The target is a B30.2/SPRY domain-containing protein from Coregonus.

Target sequence: MESVPKDRKKIRCKKSKVADVSTAPYVISEDKFNCGQIYWEVKVRDDNILKKEKQSWYVGVATYEATQSRAVVPLTPENGFWVFTYEKGKGYYVPDDPQMPVSGNGSPFIFFHLPESGEKILTTLGVFLDCDRQMLSFYNAESKAHLYSFFNVVSSKGFFAVFSPGLRDTSPLTIK

Starting minibinder sequence: MLPFDDDENTFEVRFIVGGRTLDATLSLSVEDAEEDDDGWVRFAVEVEDDDGRERTLNFAQRVFR

The predicted pose of the binder on its target:
């Protein structure tokens, strides 16, 4: 009989008064990506309306060096993170590239207007790492819509896929 | 080992590698789990690809103190 994941483990997010997504626990896939093209999908919203909505999350890649420190750092390419982030109240965003900024207003983030209801709501995030072209791209996996691409995504020791369930919570009651 | 009561801390991930599909469900709650010497909680997920071959996916969880 095929078994479910054998050593399922659970992290409880540490709450703080000045919460920031960069303080959230995260997981890496230890099978590093060094070359070629890798695609994966992450379910970021449950279809069941009765389930608790996530307050935040992020998904992307990190370098080996980025994961060596336990210090909380901004989740940016300069620090070895390329992530697509959601925070309730702020929306969806990525860090702007300080070397080739897209934002003209000095914001460290690029925010996205995405559908908040209906069939096109983001429920499954597609992630495509092209190591040969040094690109990391994000998609709505169900609609196939392109959301964003990072360029100049490089690492001397490869990449880990990174996943964070975000901060558990400082918000009001969720539906059970 | 752990209760399955917190959907906020689970991920469903599908890897598409070399034309094969690997589906894994990760539960990221390790309140009492022991970290290894370098500060990671390591775990493995055994999956079966769409060709019926067994694969092991290895993960490490960073816990901030």
């Amino acid at each position: 009989m095929e078994s479910v994941p054998k050593d399922r483990k659970k992290i409880r997010c540490k709450k703080s008064k000045v919460a920031d997504v960069s303080t959230a626990p995260y997981v890496i896939s230890e099978d590093k990506f060094n070359c070629g093209q890798i695609y994966w999908e992450v379910k970021v919203r449950d279809d069941n309306i009765l389930k608790k909505e996530k307050q935040s999350w992020y998904v992307g890649v990190a370098t080996y060096e980025a994961t060596q420190s336990r210090a909380v750092v901004p989740l940016t390419p300069e620090n070895g993170f390329w992530v697509f982030t959601y925070e309730k109240g702020k929306g969806y965003y990525v860090p702007d590239d300080p070397q080739m900024p897209v934002s003209g207003n000095g914001s460290p983030f690029i925010f996205f207007h995405l559908p908040e209801s209906g069939e096109k709501i983001l429920t499954t995030l597609g992630v495509f790492l092209d190591c040969d072209r040094q690109m990391l791209s994000f998609y709505n996996a169900e609609s196939k819509a392109h959301l964003y691409s990072f360029f100049n995504v490089v690492s001397s020791k490869g990449f880990f896929a990174v996943f964070s369930p975000g901060l558990r919570d400082t918000s009001p009651l969720t539906i059970k | 080992m752990l209760p399955f009561d917190d959907d906020e801390n689970t991920f469903e991930v599908r890897f598409i590698v070399g034309g094969r599909t690997l589906d894994a469900t990760l539960s990221l709650s390790v309140e009492d789990a022991e970290e290894d010497d370098d500060g990671w909680v390591r775990f493995a997920v055994e999956v079966e690809d769409d060709d019926g071959r067994e694969r092991t996916l290895n993960f490490a969880q960073r816990v901030f103190r």

All structures and effects on binding described here come from computation, not from experiment.

The replacements E8Q and W40T are predicted to render the binder far less potent at binding the target. In the starting design, Glu8 lies against target Lys52 and makes a backbone hydrogen bond to Lys54, while binder Trp40 covers target Tyr26, Ile28 and Thr67. The variant cannot be placed reliably. Threonine is probably too small to cover that patch, although the lost charge may also matter.

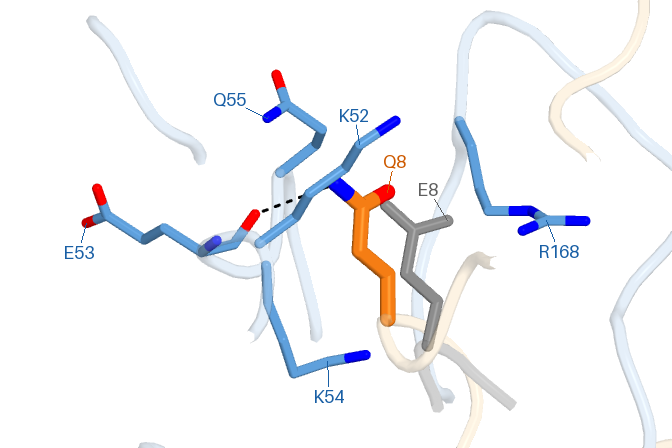
E8Q is shown near target Lys52, Lys54 and Arg168, with the old side chain gray, the new one orange and target residues blue. These views use one predicted model apiece and draw its polar contacts as dashes; the description keeps to bonds found in a majority of the models.

The modelled interaction of the P3L and L28F variant gains strength over the starting design. Binder position 3 makes no lasting contact before or after. On the second strand, Leu28 touches target Val27 and Pro165, whereas Phe28 also reaches Tyr26, Phe163 and Ser164, suggesting that the ring fills this largely nonpolar surface better. As the binder shifts, its Asn9 hydrogen bonds to target Arg168 and its Leu26 meets target Phe163. Both replacements are carried forward.

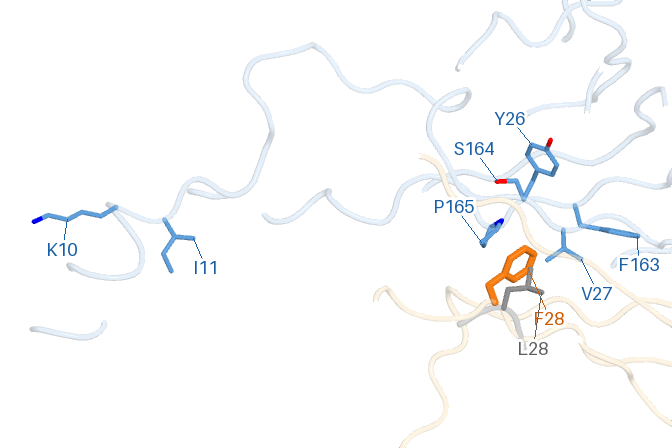
L28F is shown with target Tyr26, Val27, Phe163, Ser164 and Pro165.

With N58H and F59L, the complex is predicted to be much looser than with the best design so far. On the binder's fourth strand, Asn58 pairs its backbone with target Glu30, and Phe59 rests on target Val27 and Ser29. No dependable arrangement emerges for the variant. The smaller leucine may support this strand pairing less well, but its effect cannot be separated from the histidine's.

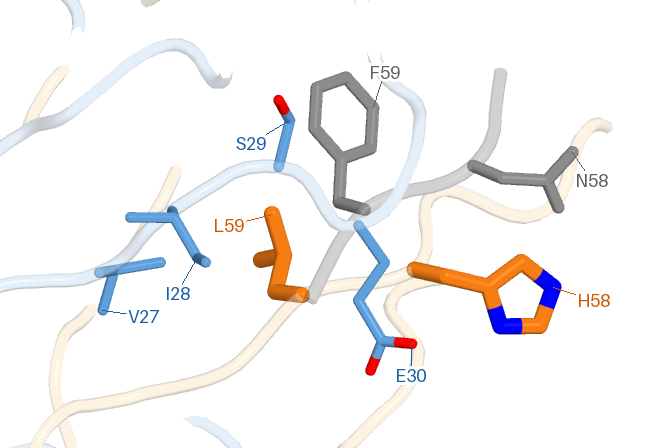
F59L and N58H are shown beside target Val27, Ile28, Ser29 and Glu30.

R14E and R65A make the binder much less potent in the prediction. Binder Arg14 shares a backbone hydrogen bond with target Glu41, and the terminal Arg65 lies near the like charge of target Arg70. The variant's position is uncertain, but a glutamate beside target Glu41 plausibly creates more repulsion than the alanine relieves.

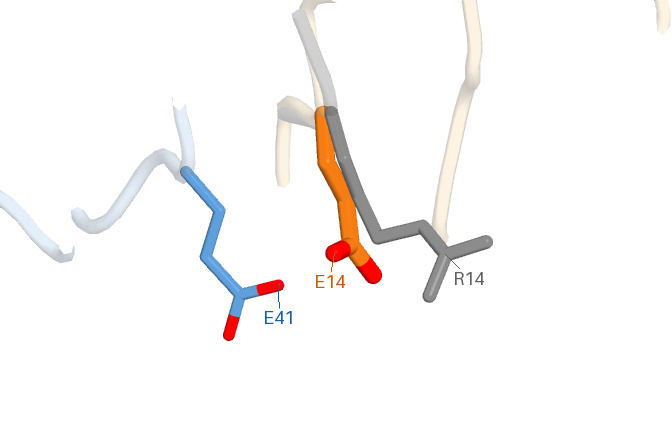
R14E is shown beside target Glu41, with the variant superimposed on the earlier design's pose.

The S29D and Q61R variant roughly keeps the computed strength of the best design so far and is not adopted. Binder position 29 stays out of steady contact, and Arg61 leans on target Val27 as glutamine does, probably through its aliphatic stem. Elsewhere, new contacts, including binder Phe11 with target Val44, may offset the lost salt bridge between binder Glu35 and target Arg70.

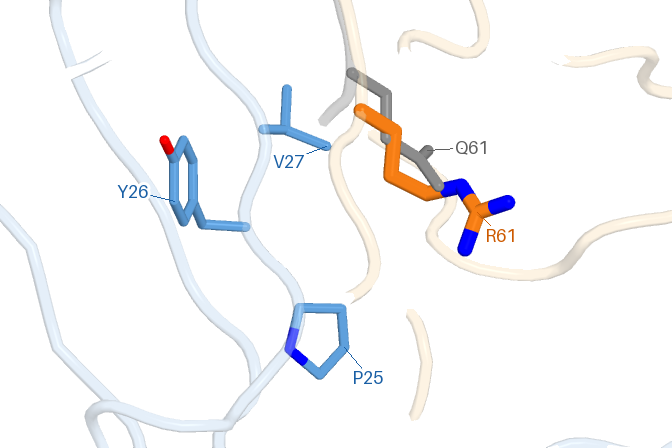
Q61R is shown with target Pro25, Tyr26 and Val27.

The binder bearing F11W, V13I and A60I is expected to form a far looser complex. Its Phe11 sits among target Val42, Lys54, Trp57, Phe163, Ser164 and Pro165, and its Val13 shares Val42 and Phe163. Binder Ala60 pairs with the backbone of target Ile28 and touches Glu30. Every replacement adds bulk, so crowding is a reasonable inference, though there is no trustworthy model of the variant to locate a clash.

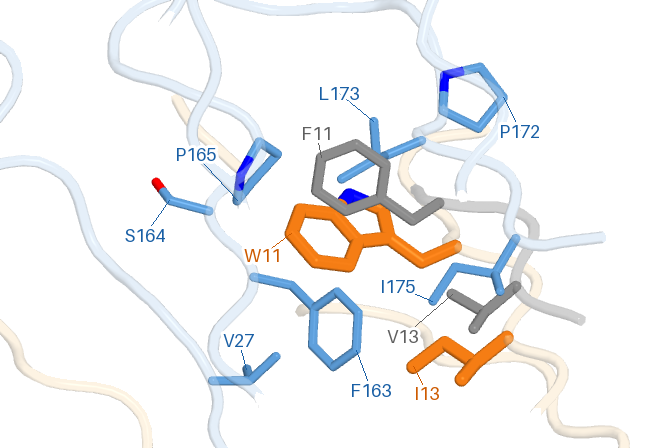
F11W and V13I are shown near target Val27, Phe163, Ser164 and Pro165.

Together, D6A, A60G and Q61N sharply lower the binder's predicted potency. Its Asp6 has no steady partner, whereas Ala60 and Gln61 hold the fourth strand against target Ile28 and Val27. The variant finds no well-defined placement. Glycine and asparagine both favor strands less than the residues they replace, which may loosen the pairing.

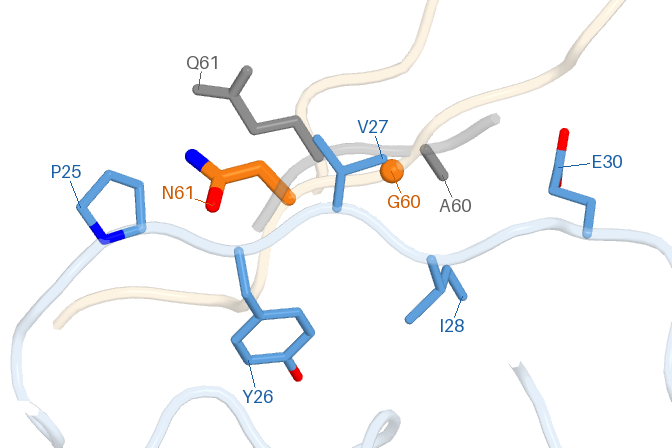
A60G and Q61N are overlaid on the earlier design's pose beside target Val27, Ile28 and Glu30.

The interaction made by the D7Y and L26Q variant loses much of its computed strength. Binder Asp7 forms a salt bridge with target Lys51, and binder Leu26 lies against target Phe163. Tyrosine removes the charge and glutamine brings a polar amide to a hydrophobic contact. Either could be responsible, as the new contacts cannot be assigned with confidence.

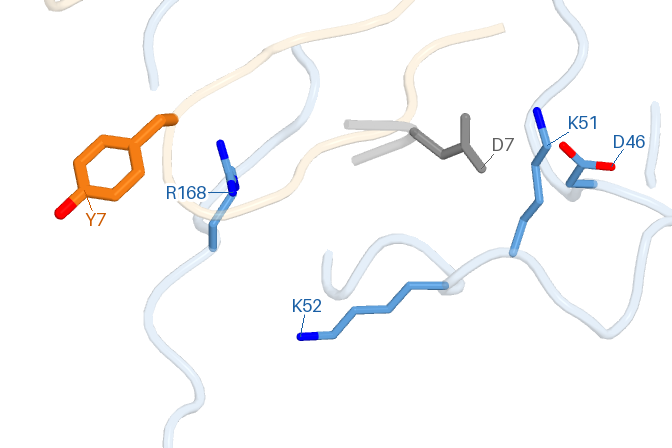
D7Y is overlaid on the earlier design's pose near target Asp46, Lys51 and Lys52.

The modelled complex bearing F11L and R62N is far looser than with the best design so far. Binder Leu11 retains target Val42, Lys54, Phe163 and Pro165 but loses Trp57 and Ser164. Binder Asn62 still pairs with target Tyr26, but lacks the arginine's hydrogen bond to the Thr67 backbone and its packing against Arg70. The binder also shifts, and its Glu35 loses the salt bridge to target Arg70. Either smaller side chain could contribute.

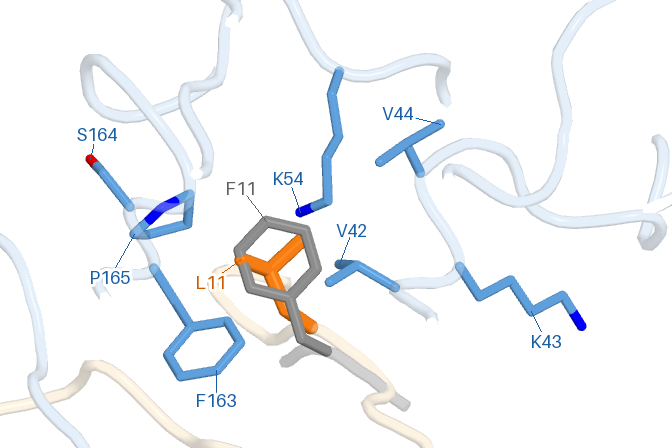
F11L is shown among target Val42, Lys54, Phe163 and Pro165.

L2F, I16Y and N58K are predicted to render the binder more potent. Its position 2 remains without a steady partner. Tyr16 keeps the isoleucine's backbone pairing and packing with target Tyr39, and adds packing and a hydrogen bond with target Glu41. Lys58 preserves the backbone bond to target Glu30 and now lies against that residue. A hydrogen-bond donor and a positive charge plausibly suit these acidic neighbors, although neither is tested alone. All three replacements are kept.

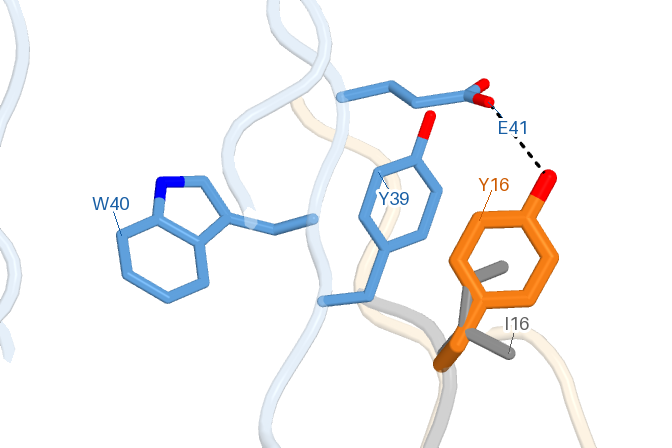
I16Y is shown with target Tyr39, Trp40 and Glu41.

The Y16R and F64H variant loses a great deal of predicted strength against the best design so far. Binder Arg16 holds on to target Tyr39 but gives up the tyrosine's contacts with Glu41, despite its complementary charge. Binder Phe64 nestles among target Thr23, Tyr26, Arg70 and Val72, whereas the more polar histidine only grazes Thr23 in a shifted complex. Both losses probably count.

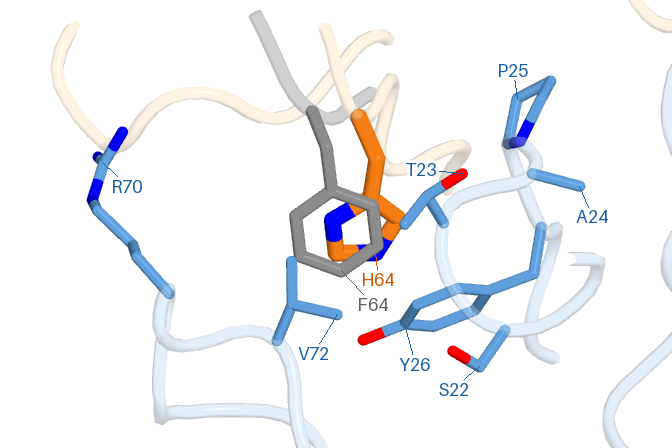
F64H is shown with target Thr23, Tyr26, Arg70 and Val72.

With E12L and D38N, the complex is expected to be about as tight as before, and neither replacement is retained. Binder Leu12 keeps the glutamate's backbone bond and packing with target Lys43, suggesting that the charge matters little here. Binder position 38 only brushes target Arg70 in either form.

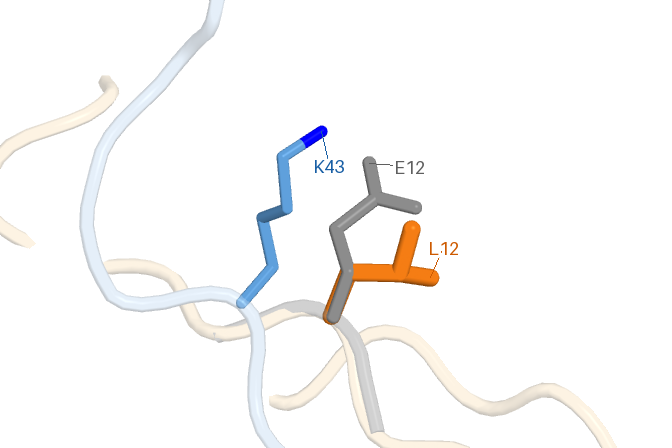
E12L is shown beside target Lys43.

E8R and F59L leave the binder far less potent in the model. In the best design so far, Glu8 touches target Lys52 and forms a salt bridge with target Arg168. Arg8 holds neither, presumably because these basic residues repel it. Binder Leu59 still meets target Val27 and Ser29 as the binder shifts. The contacts implicate the charge reversal, but both variants containing F59L fare badly, so the leucine may share the blame.

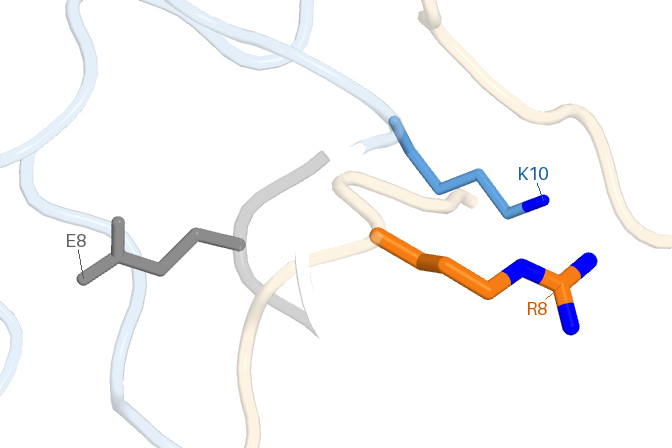
E8R is shown near target Lys10, with the old binder superimposed on the new pose.

The computed interaction of the D7E and F28G variant loses strength. Binder Glu7 keeps the aspartate's charge but not its salt bridge, scarcely reaching target Lys51. Gly28 abandons the ring's whole patch around target Val27, Phe163 and Pro165. The binder repositions so that its Leu3 meets target Pro25 and Pro165 and its Phe4 meets target Val27, which may partly compensate.

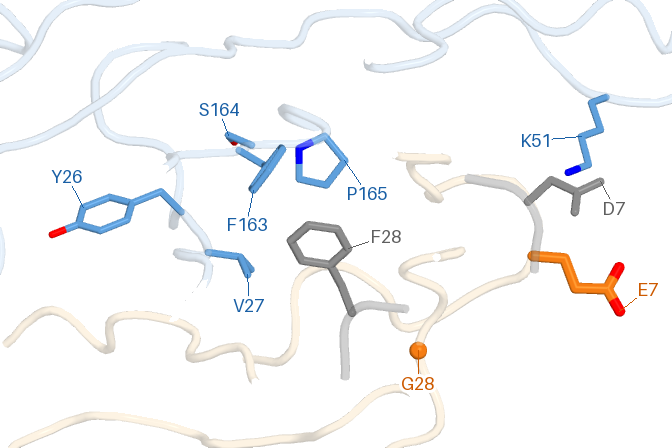
F28G and D7E are shown with target Val27, Lys51, Phe163 and Pro165.

The binder bearing F11L and Q61L is predicted to form a tighter complex than the best design so far. Its Leu11 retains only target Phe163 from the phenylalanine's broad site, while Leu61 offers target Val27 a fully nonpolar partner in place of glutamine. The binder shifts: its Asn9 moves from target Arg168 to Pro165, its Val30 reaches target Pro25, and its Glu31 forms a salt bridge with target Arg168, although its Glu8 leaves target Lys52. Since F11L fares badly alongside R62N, its effect may depend on context, with the gain here perhaps coming from Leu61 or the new placement. Both replacements are carried forward.

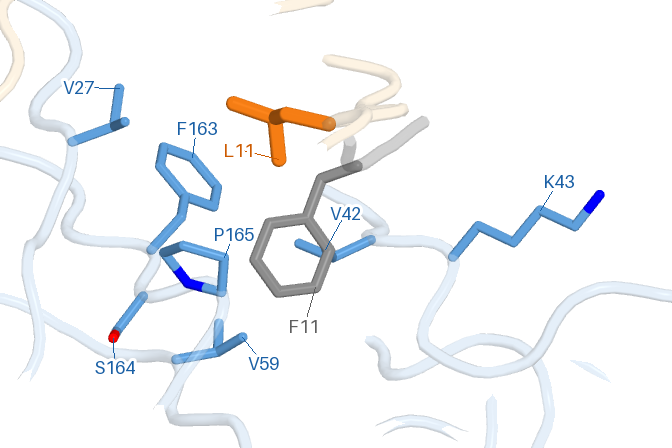
F11L is shown near target Val27, Val42, Phe163 and Pro165.

E12L and R65H reduce the binder's predicted potency and are discarded. Its Leu12 again preserves the backbone bond and packing with target Lys43, and neither Arg65 nor His65 engages the target steadily. The contacts do not explain the decline.

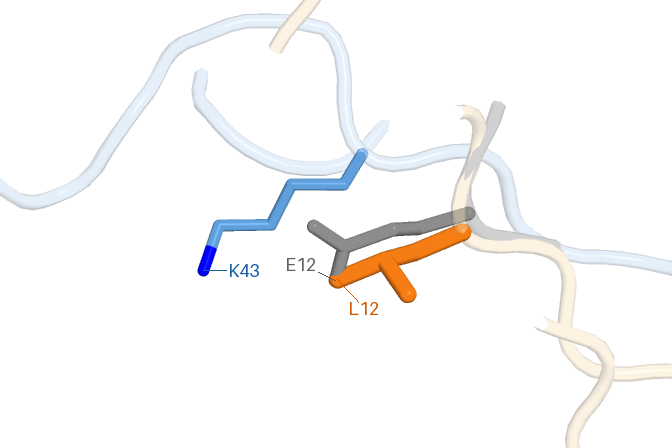
E12L is shown with target Lys43.

The best design overall carries L2F, P3L, F11L, I16Y, L28F, N58K and Q61L. It has a confidently modelled interface and is predicted to bind far better than the starting design.

Final sequence: MFLFDDDENTLEVRFYVGGRTLDATLSFSVEDAEEDDDGWVRFAVEVEDDDGRERTLKFALRVFR

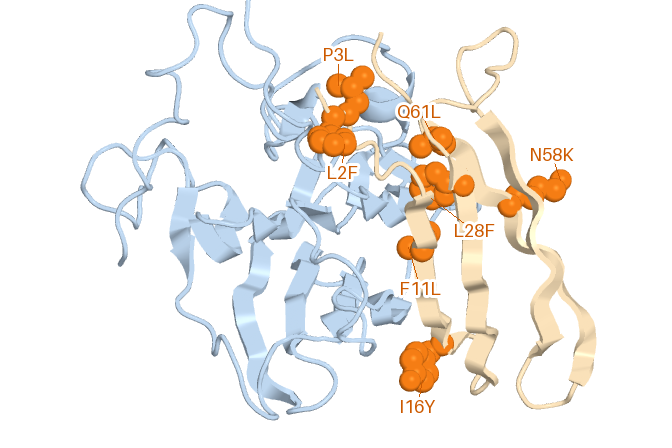
The whole final complex is shown with the target pale blue, the binder pale orange and side chains that differ from the start as orange spheres.

For this target, the predictions favor a binder that pairs backbones along two strands: binder positions 12, 14 and 16 with target Lys43, Glu41 and Tyr39, and positions 58, 60 and 62 with target Glu30, Ile28 and Tyr26. The surface around target Val27, Phe163 and Pro165 suits hydrophobic side chains, with phenylalanine at binder positions 28 and 59, leucine at 61, valine at 13, and phenylalanine or, in the right context, leucine at 11. The binder's aromatic Trp40 and Phe64 both cover target Tyr26.

Around this core, the predictions favor binder Tyr16 and Arg14 beside target Glu41, Lys58 beside target Glu30, Arg62 reaching target Thr67, and acidic residues near target Arg168. They disfavor shrinking the aromatics at binder positions 28, 40, 59 and 64, enlarging 11, 13 and 60 together, placing glycine in the strands, making hydrophobic contacts polar, and reversing the charge at 8 or 14. Because every variant combines replacements, each preference for a single position remains an inference.